A minibinder against a DUF4177 domain-containing protein

The binder covers a surface made of a helix, neighboring strands and adjoining loops on a DUF4177 domain-containing protein from Roseobacteraceae. This surface mixes charged side chains, mostly glutamates, with nonpolar ones such as tryptophan, methionine and isoleucine.

The target sequence, which may be one domain of the protein, is: MKMFEHEVLTFDVGSRKGAAEMENTLREWGAMGWEVVSAVPHNAKPQGFLVFMKRETIKGHDASEEAA

The starting minibinder, 94 residues long, is: GIRIHRTLSGNIIAFASVPLSNGVRVNIEIYRRDGEQYVRLFIIDSDEPEPTIINAPLREFLDDSVTSDDPIINAAIREARRTVREIVRELRRQ

All structures and outcomes here are computed predictions, not laboratory measurements. Each candidate is made from, and compared with, the best design so far, called the template. Mutations are always in the binder, which initially meets the target mainly through its strands.

We begin with Leu8Ile/Ile53Thr, whose predicted effect on binding is neutral. Binder residue 8 lies in a loop and forms a main-chain hydrogen bond with target Val8. Isoleucine keeps that bond and adds contact with target Thr10, while threonine at 53, in strand 5, gives up contact with target Ile58. The changes may be minor or may cancel, and neither is kept.

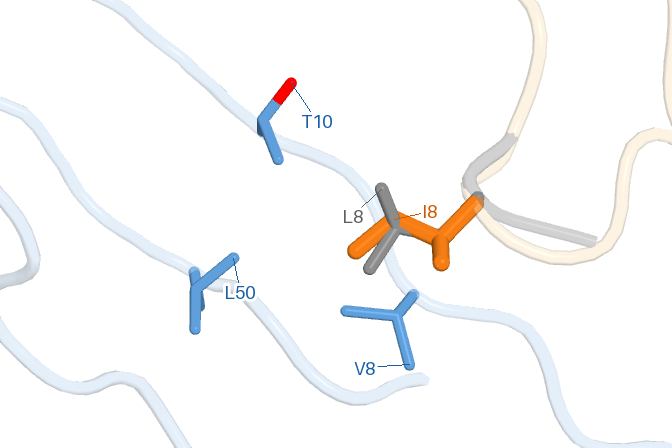
Leu8Ile is shown with the old side chain in gray, the new one in orange, and target Val8, Thr10 and Leu50 in blue. Here and below, any dashes link polar atoms that lie close in one sampled model; a bond that most other predictions lack is treated as absent in the text.

Relative to the template, Leu8Glu/Ile44Phe seems to leave modelled complex formation unaffected. The glutamate preserves the backbone bond to target Val8, hydrogen bonds to target Thr10 and touches target Leu50. In strand 4, phenylalanine rests on target Ala31, which isoleucine only grazes. The added contacts bring no evident benefit, so the template stays. Position 8 may be tolerant because a backbone bond needs no particular side chain.

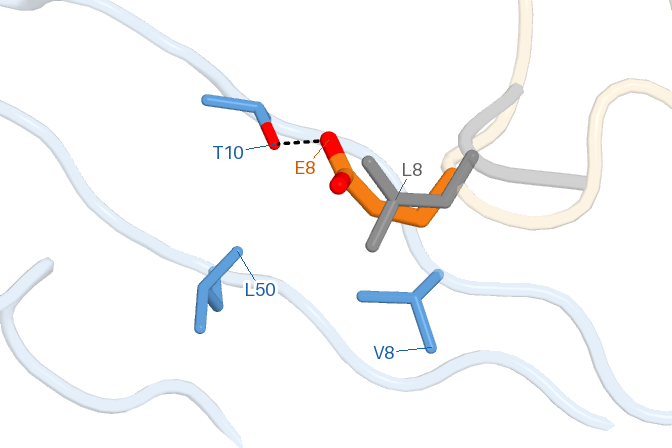
Leu8Glu is shown beside target Val8, Thr10 and Leu50.

The Tyr31Phe substitution is neutral with respect to predicted affinity. It removes a hydroxyl from strand 3, where neither ring makes lasting contact with the target, and it is not carried forward.

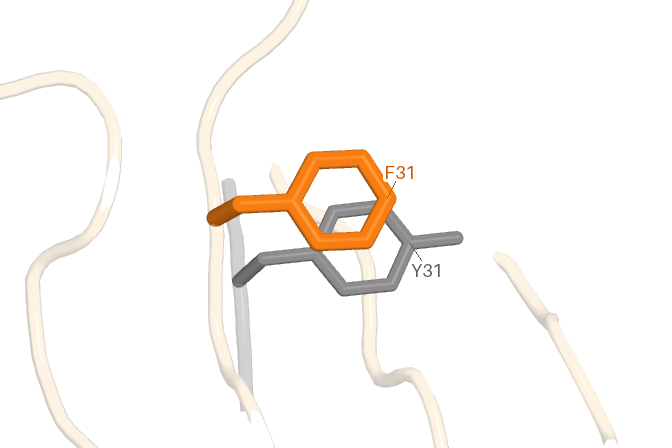
Tyr31Phe is shown with no target residue near enough to draw.

The binder is next altered by Ile12Leu/Asn55Glu, and its predicted grip loosens. In strand 2, binder Ile12 lies against target Glu7, Trp29 and Trp34, whereas leucine retains only Trp29. Binder residue 55, in strand 5, skims a target loop in either form. Leucine branches farther from the backbone than isoleucine, so poorer packing is a plausible cause, although this pair cannot separate the mutations. Both are dropped.

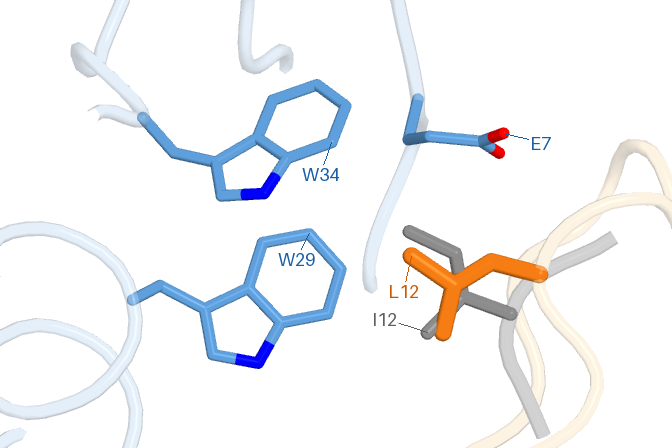
Ile12Leu is shown with target Glu7, Trp29 and Trp34.

The computed effect of Asn11Arg on binding is neutral. The strand 2 asparagine hardly reaches target Glu7, while arginine forms a salt bridge with it and a hydrogen bond to the backbone of target His6. The cost of desolvating and ordering a long charged side chain may offset these gains. The template is unchanged.

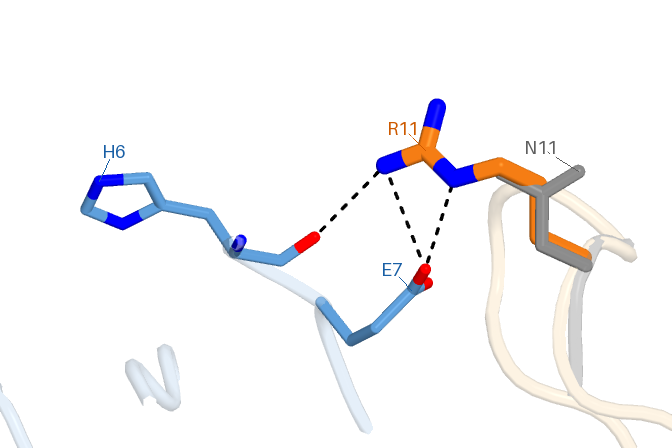
Asn11Arg is shown with target His6 and Glu7.

Compared with the template, Glu36Arg/Arg40Leu is predicted to favor complex formation. Both positions are in strand 4, and residue 36 has no persistent target contact before or after. Binder Arg40 touches target Ile58 but puts a positive charge near target Arg55. Leucine removes that charge and nestles against target Met32 and Ile58. Exchanging repulsion for nonpolar packing is a likely explanation, though the charge reversal at 36 may contribute. The binder also shifts: its His5 leaves target Thr10 and Phe11 for Thr25 and Trp29, and its Ser9 loses a hydrogen bond to target Glu7. This candidate becomes the template.

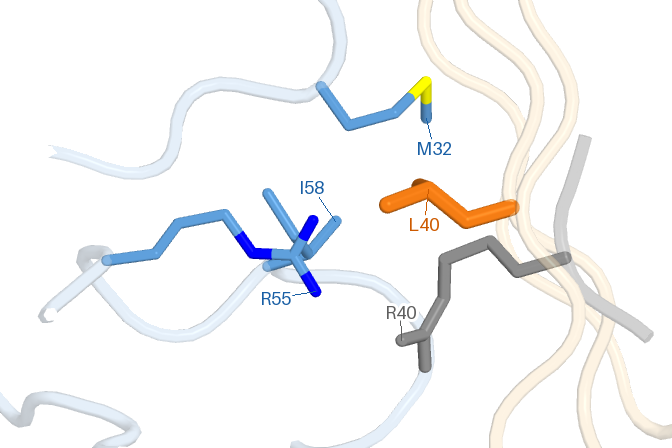
Arg40Leu is shown with target Met32, Arg55 and Ile58.

The Arg33His/Asn55Ala pair greatly reduces predicted affinity. Binder Arg33, in strand 3, forms a salt bridge with target Glu5, which the shorter, mostly uncharged histidine does not replace. Alanine at 55 settles against target Gly60. Around target Glu7, binder Asn11 and Ile13 give way to Ser9 and Ile12. The lost salt bridge is a reasonable suspect, but its effect is not isolated, and neither mutation is kept.

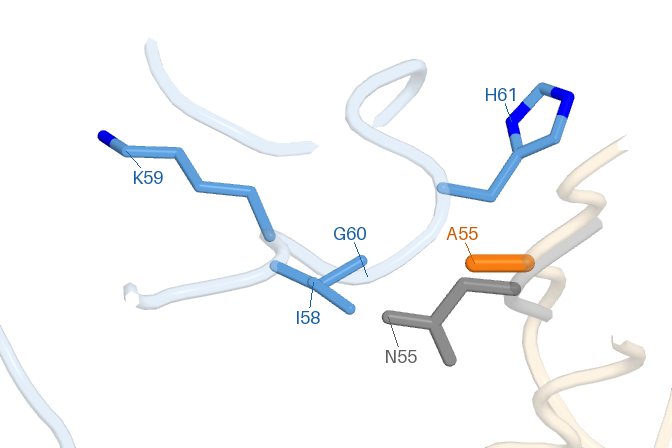
Asn55Ala is shown with target Ile58, Lys59, Gly60 and His61.

With Glu29Arg, the binder's modelled grip becomes far looser. In the template, this strand 3 glutamate touches target Met32, hydrogen bonds to target Trp34 and pairs with the charge of target Arg55. The candidate cannot be placed reliably on the target, so its contacts are unknown. We can infer that reversing the charge turns attraction to Arg55 into repulsion. The glutamate stays.

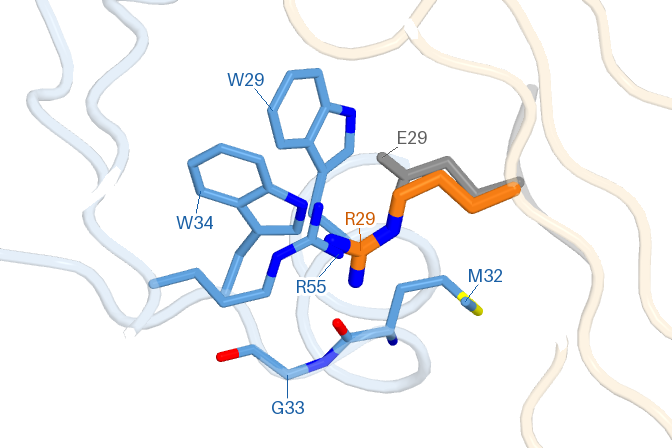
Glu29Arg is overlaid on the template's pose, with target Trp29, Met32, Gly33, Trp34 and Arg55.

The expected effect of His5Tyr/Leu40Arg on binding is strongly negative. In strand 1, tyrosine keeps histidine's contacts with target Thr25 and Trp29 and adds a hydrogen bond to target Glu28. Arginine at 40 loses target Met32 and again approaches target Arg55, while binder Ile12 replaces Ile13 against target Glu7 and Trp29. The result fits a preference for leucine at 40, though the bulkier tyrosine may share responsibility. The candidate is set aside.

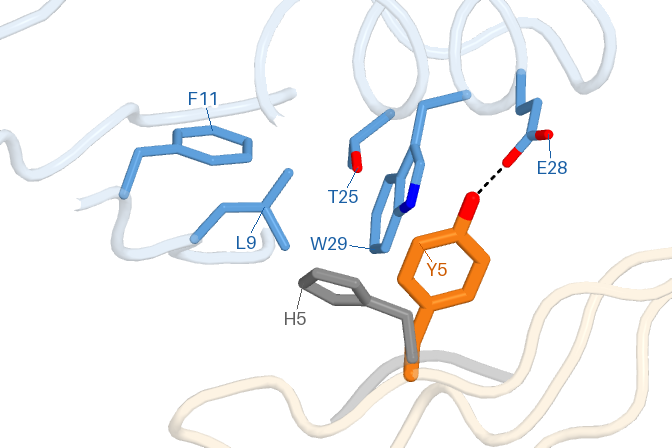
His5Tyr is shown with target Leu9, Phe11, Thr25, Glu28 and Trp29.

Relative to the template, Arg3Gln/Ile13Ala seems to disfavor complex formation in the prediction. Glutamine in strand 1 still touches target Glu28 but cannot form arginine's salt bridge. Alanine in strand 2 still touches target Trp29 but no longer reaches target Glu7. Either loss could account for the decline, and the template stands.

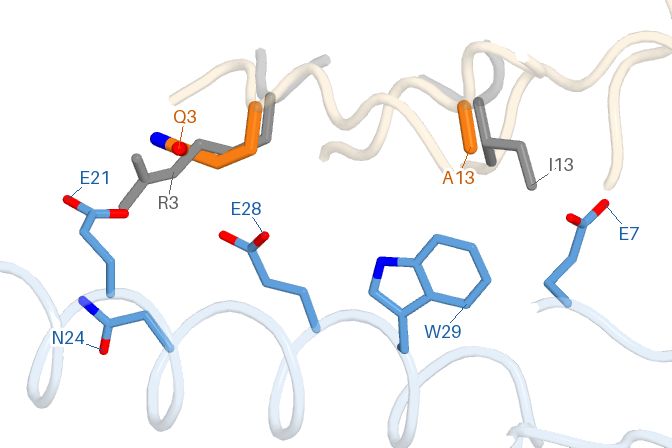
Arg3Gln and Ile13Ala are shown with target Glu7, Glu21, Asn24, Glu28 and Trp29.

The Asn27Leu/Glu29Thr mutations sharply reduce computed affinity. Binder Asn27, in strand 3, only brushes target Ala31 and Met32, and no dependable arrangement emerges to show what leucine does there. Threonine at 29 lacks the charge and reach that glutamate offers target Arg55. A need for glutamate would fit both replacements tried at 29, although the leucine may also do harm. Neither mutation is retained.

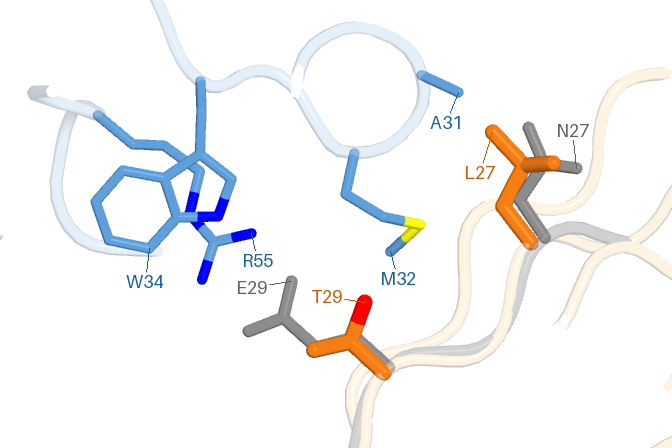
Asn27Leu and Glu29Thr are overlaid on the template's pose, with target Ala31, Met32, Trp34 and Arg55.

When the binder is altered by Phe42Val, its predicted hold weakens greatly. The strand 4 phenylalanine spans target Met32 and Ile58, while the smaller valine reaches only Met32. Binder Ser9 and Ile12 again take over from Asn11 and Ile13 at target Glu7, recalling the starting design. Since a single mutation produces all this, the large ring probably helps seat the whole sheet. The phenylalanine remains.

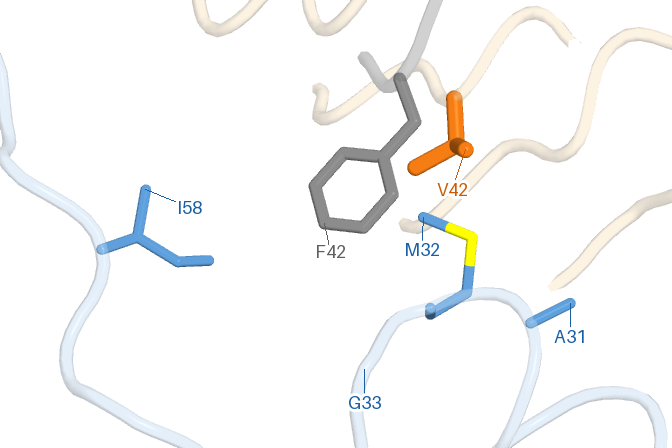
Phe42Val is shown with target Ala31, Met32, Gly33 and Ile58.

The modelled effect of Phe15Tyr/Phe42Leu on binding is severely negative. Binder Phe15, in strand 2, covers target Trp29 and Met32, and binder Phe42 also meets that methionine. The candidate's placement is too uncertain to assign new contacts. Tyrosine may push a hydroxyl into a nonpolar patch, and leucine, like valine, may fill the space at 42 poorly. We cannot apportion the damage, and both mutations are discarded.

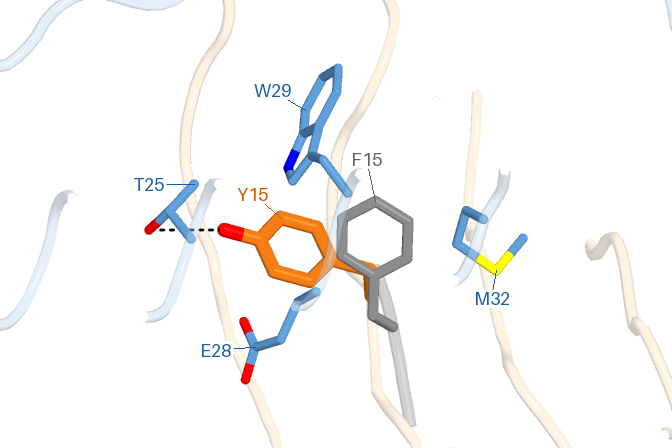
Phe15Tyr is shown with target Thr25, Glu28, Trp29 and Met32.

Against the template, Ile13His is predicted to favor complex formation. Histidine preserves isoleucine's packing against target Glu7 and Trp29, extends it to target Trp34, and adds a hydrogen bond to Glu7. Nearby, binder Thr7 gains contact with target Leu9. A flat ring with polar nitrogens plausibly suits a site where a carboxylate adjoins tryptophans, since it can both pack and donate a hydrogen bond. This candidate becomes the template.

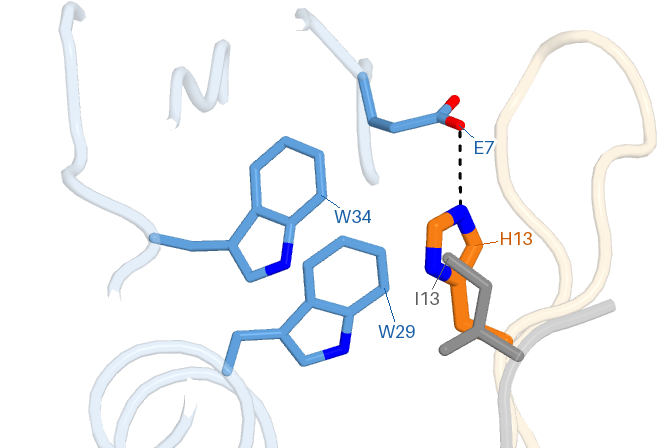
Ile13His is shown with target Glu7, Trp29 and Trp34.

On this template, Tyr31Phe is neutral with respect to expected affinity. Tyrosine has no stable partner on the target, and phenylalanine makes only glancing contact with target Glu5 and Arg55. The hydroxyl again appears unimportant, and the mutation is not adopted.

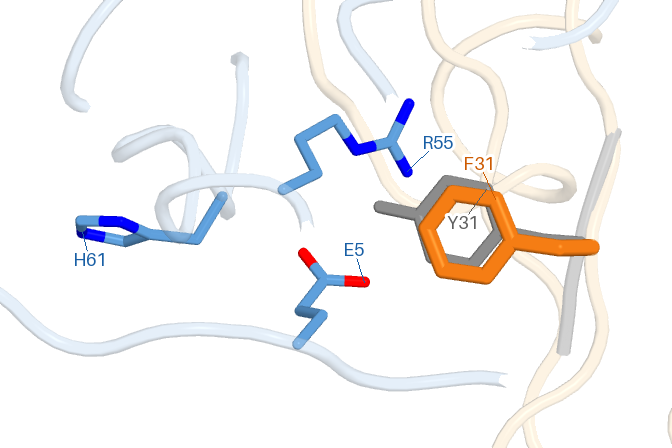
Tyr31Phe is shown with target Glu5, Arg55 and His61.

Altering the binder by His5Gln keeps its predicted grip about as it was. In the current template, the histidine lies against target Thr25 and Trp29 and hydrogen bonds to target Glu28. Glutamine retains the packing without the bond, which suggests that this bond contributes little. The template keeps histidine.

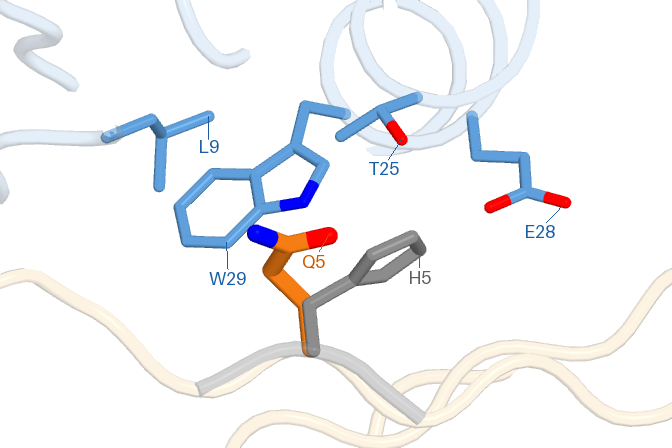
His5Gln is shown with target Leu9, Thr25, Glu28 and Trp29.

The predicted effect of Asn55Glu on binding is neutral. The asparagine's contact with target Ile58 disappears, and binder Ile53 touches that residue instead. This points toward Ile12Leu as the cause of the earlier loss with Ile12Leu/Asn55Glu, with the caution that the template and pose now differ. The glutamate is not kept.

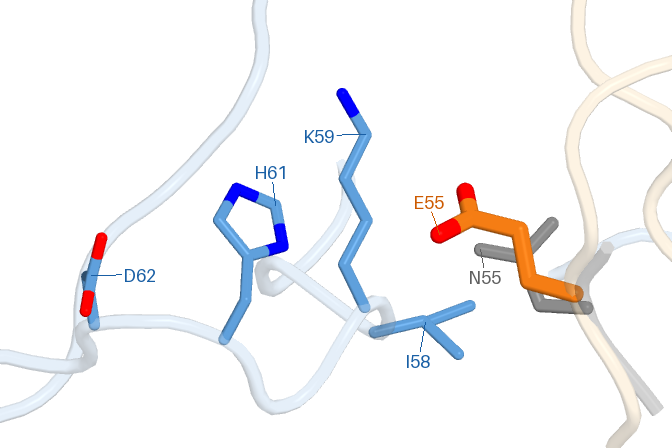
Asn55Glu is shown with target Ile58, Lys59, His61 and Asp62.

Relative to the current template, Asn11Arg seems to leave computed complex formation unaffected. Asparagine now hydrogen bonds to target Glu7, and arginine substitutes a salt bridge. Meanwhile, binder Leu8 gains contact with target Leu50 and binder Thr7 loses target Trp29. These look like even exchanges, and the template stays.

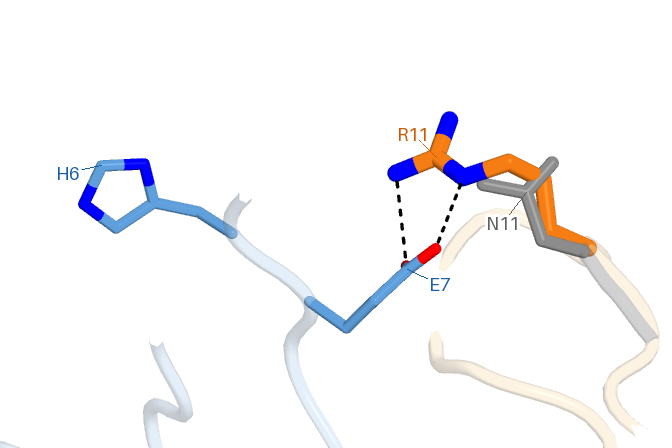
Asn11Arg is shown next to target His6 and Glu7.

The best design overall carries Ile13His/Glu36Arg/Arg40Leu. It is predicted to bind far better than the starting design, and its interface is modelled with confidence.

Its sequence is: GIRIHRTLSGNIHAFASVPLSNGVRVNIEIYRRDGRQYVLLFIIDSDEPEPTIINAPLREFLDDSVTSDDPIINAAIREARRTVREIVRELRRQ

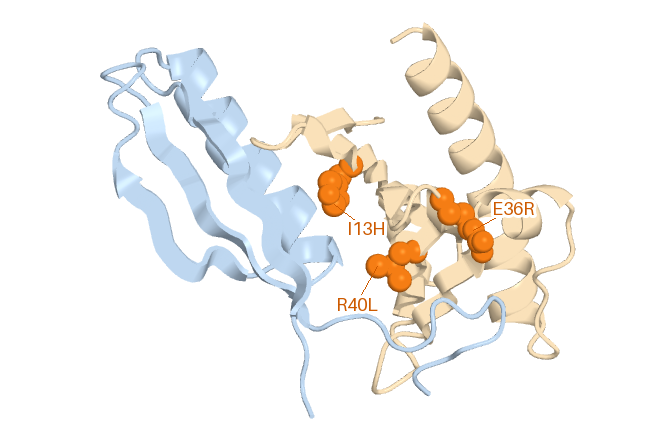
The whole final complex is shown with the target in pale blue, the binder in pale orange, and the side chains of Ile13His, Glu36Arg and Arg40Leu as orange spheres.

For this target, the predictions favor a nonpolar center bordered by matched charges. At the center, binder Phe15 covers target Trp29 and Met32, binder Phe42 supplies a large ring against Met32, and binder Leu40 links target Met32 and Ile58. Beside them, histidine at binder position 13 combines packing on the target's tryptophans with a hydrogen bond to its Glu7. The favored charges are binder Glu29 facing target Arg55, binder Arg33 facing target Glu5, and binder Arg3 facing target Glu21 and Glu28. Single mutations support the choices at 13, 29 and 42, while those at 3, 15, 33 and 40 rest on paired changes.

The predictions argue against a positive charge near target Arg55, a small side chain at binder position 42 and, less certainly, removal of the flanking salt bridges. Binder positions 5, 8, 11, 31 and 55 each accept at least one alternative, but extra contacts at 8 and 11 bring no predicted gain in binding.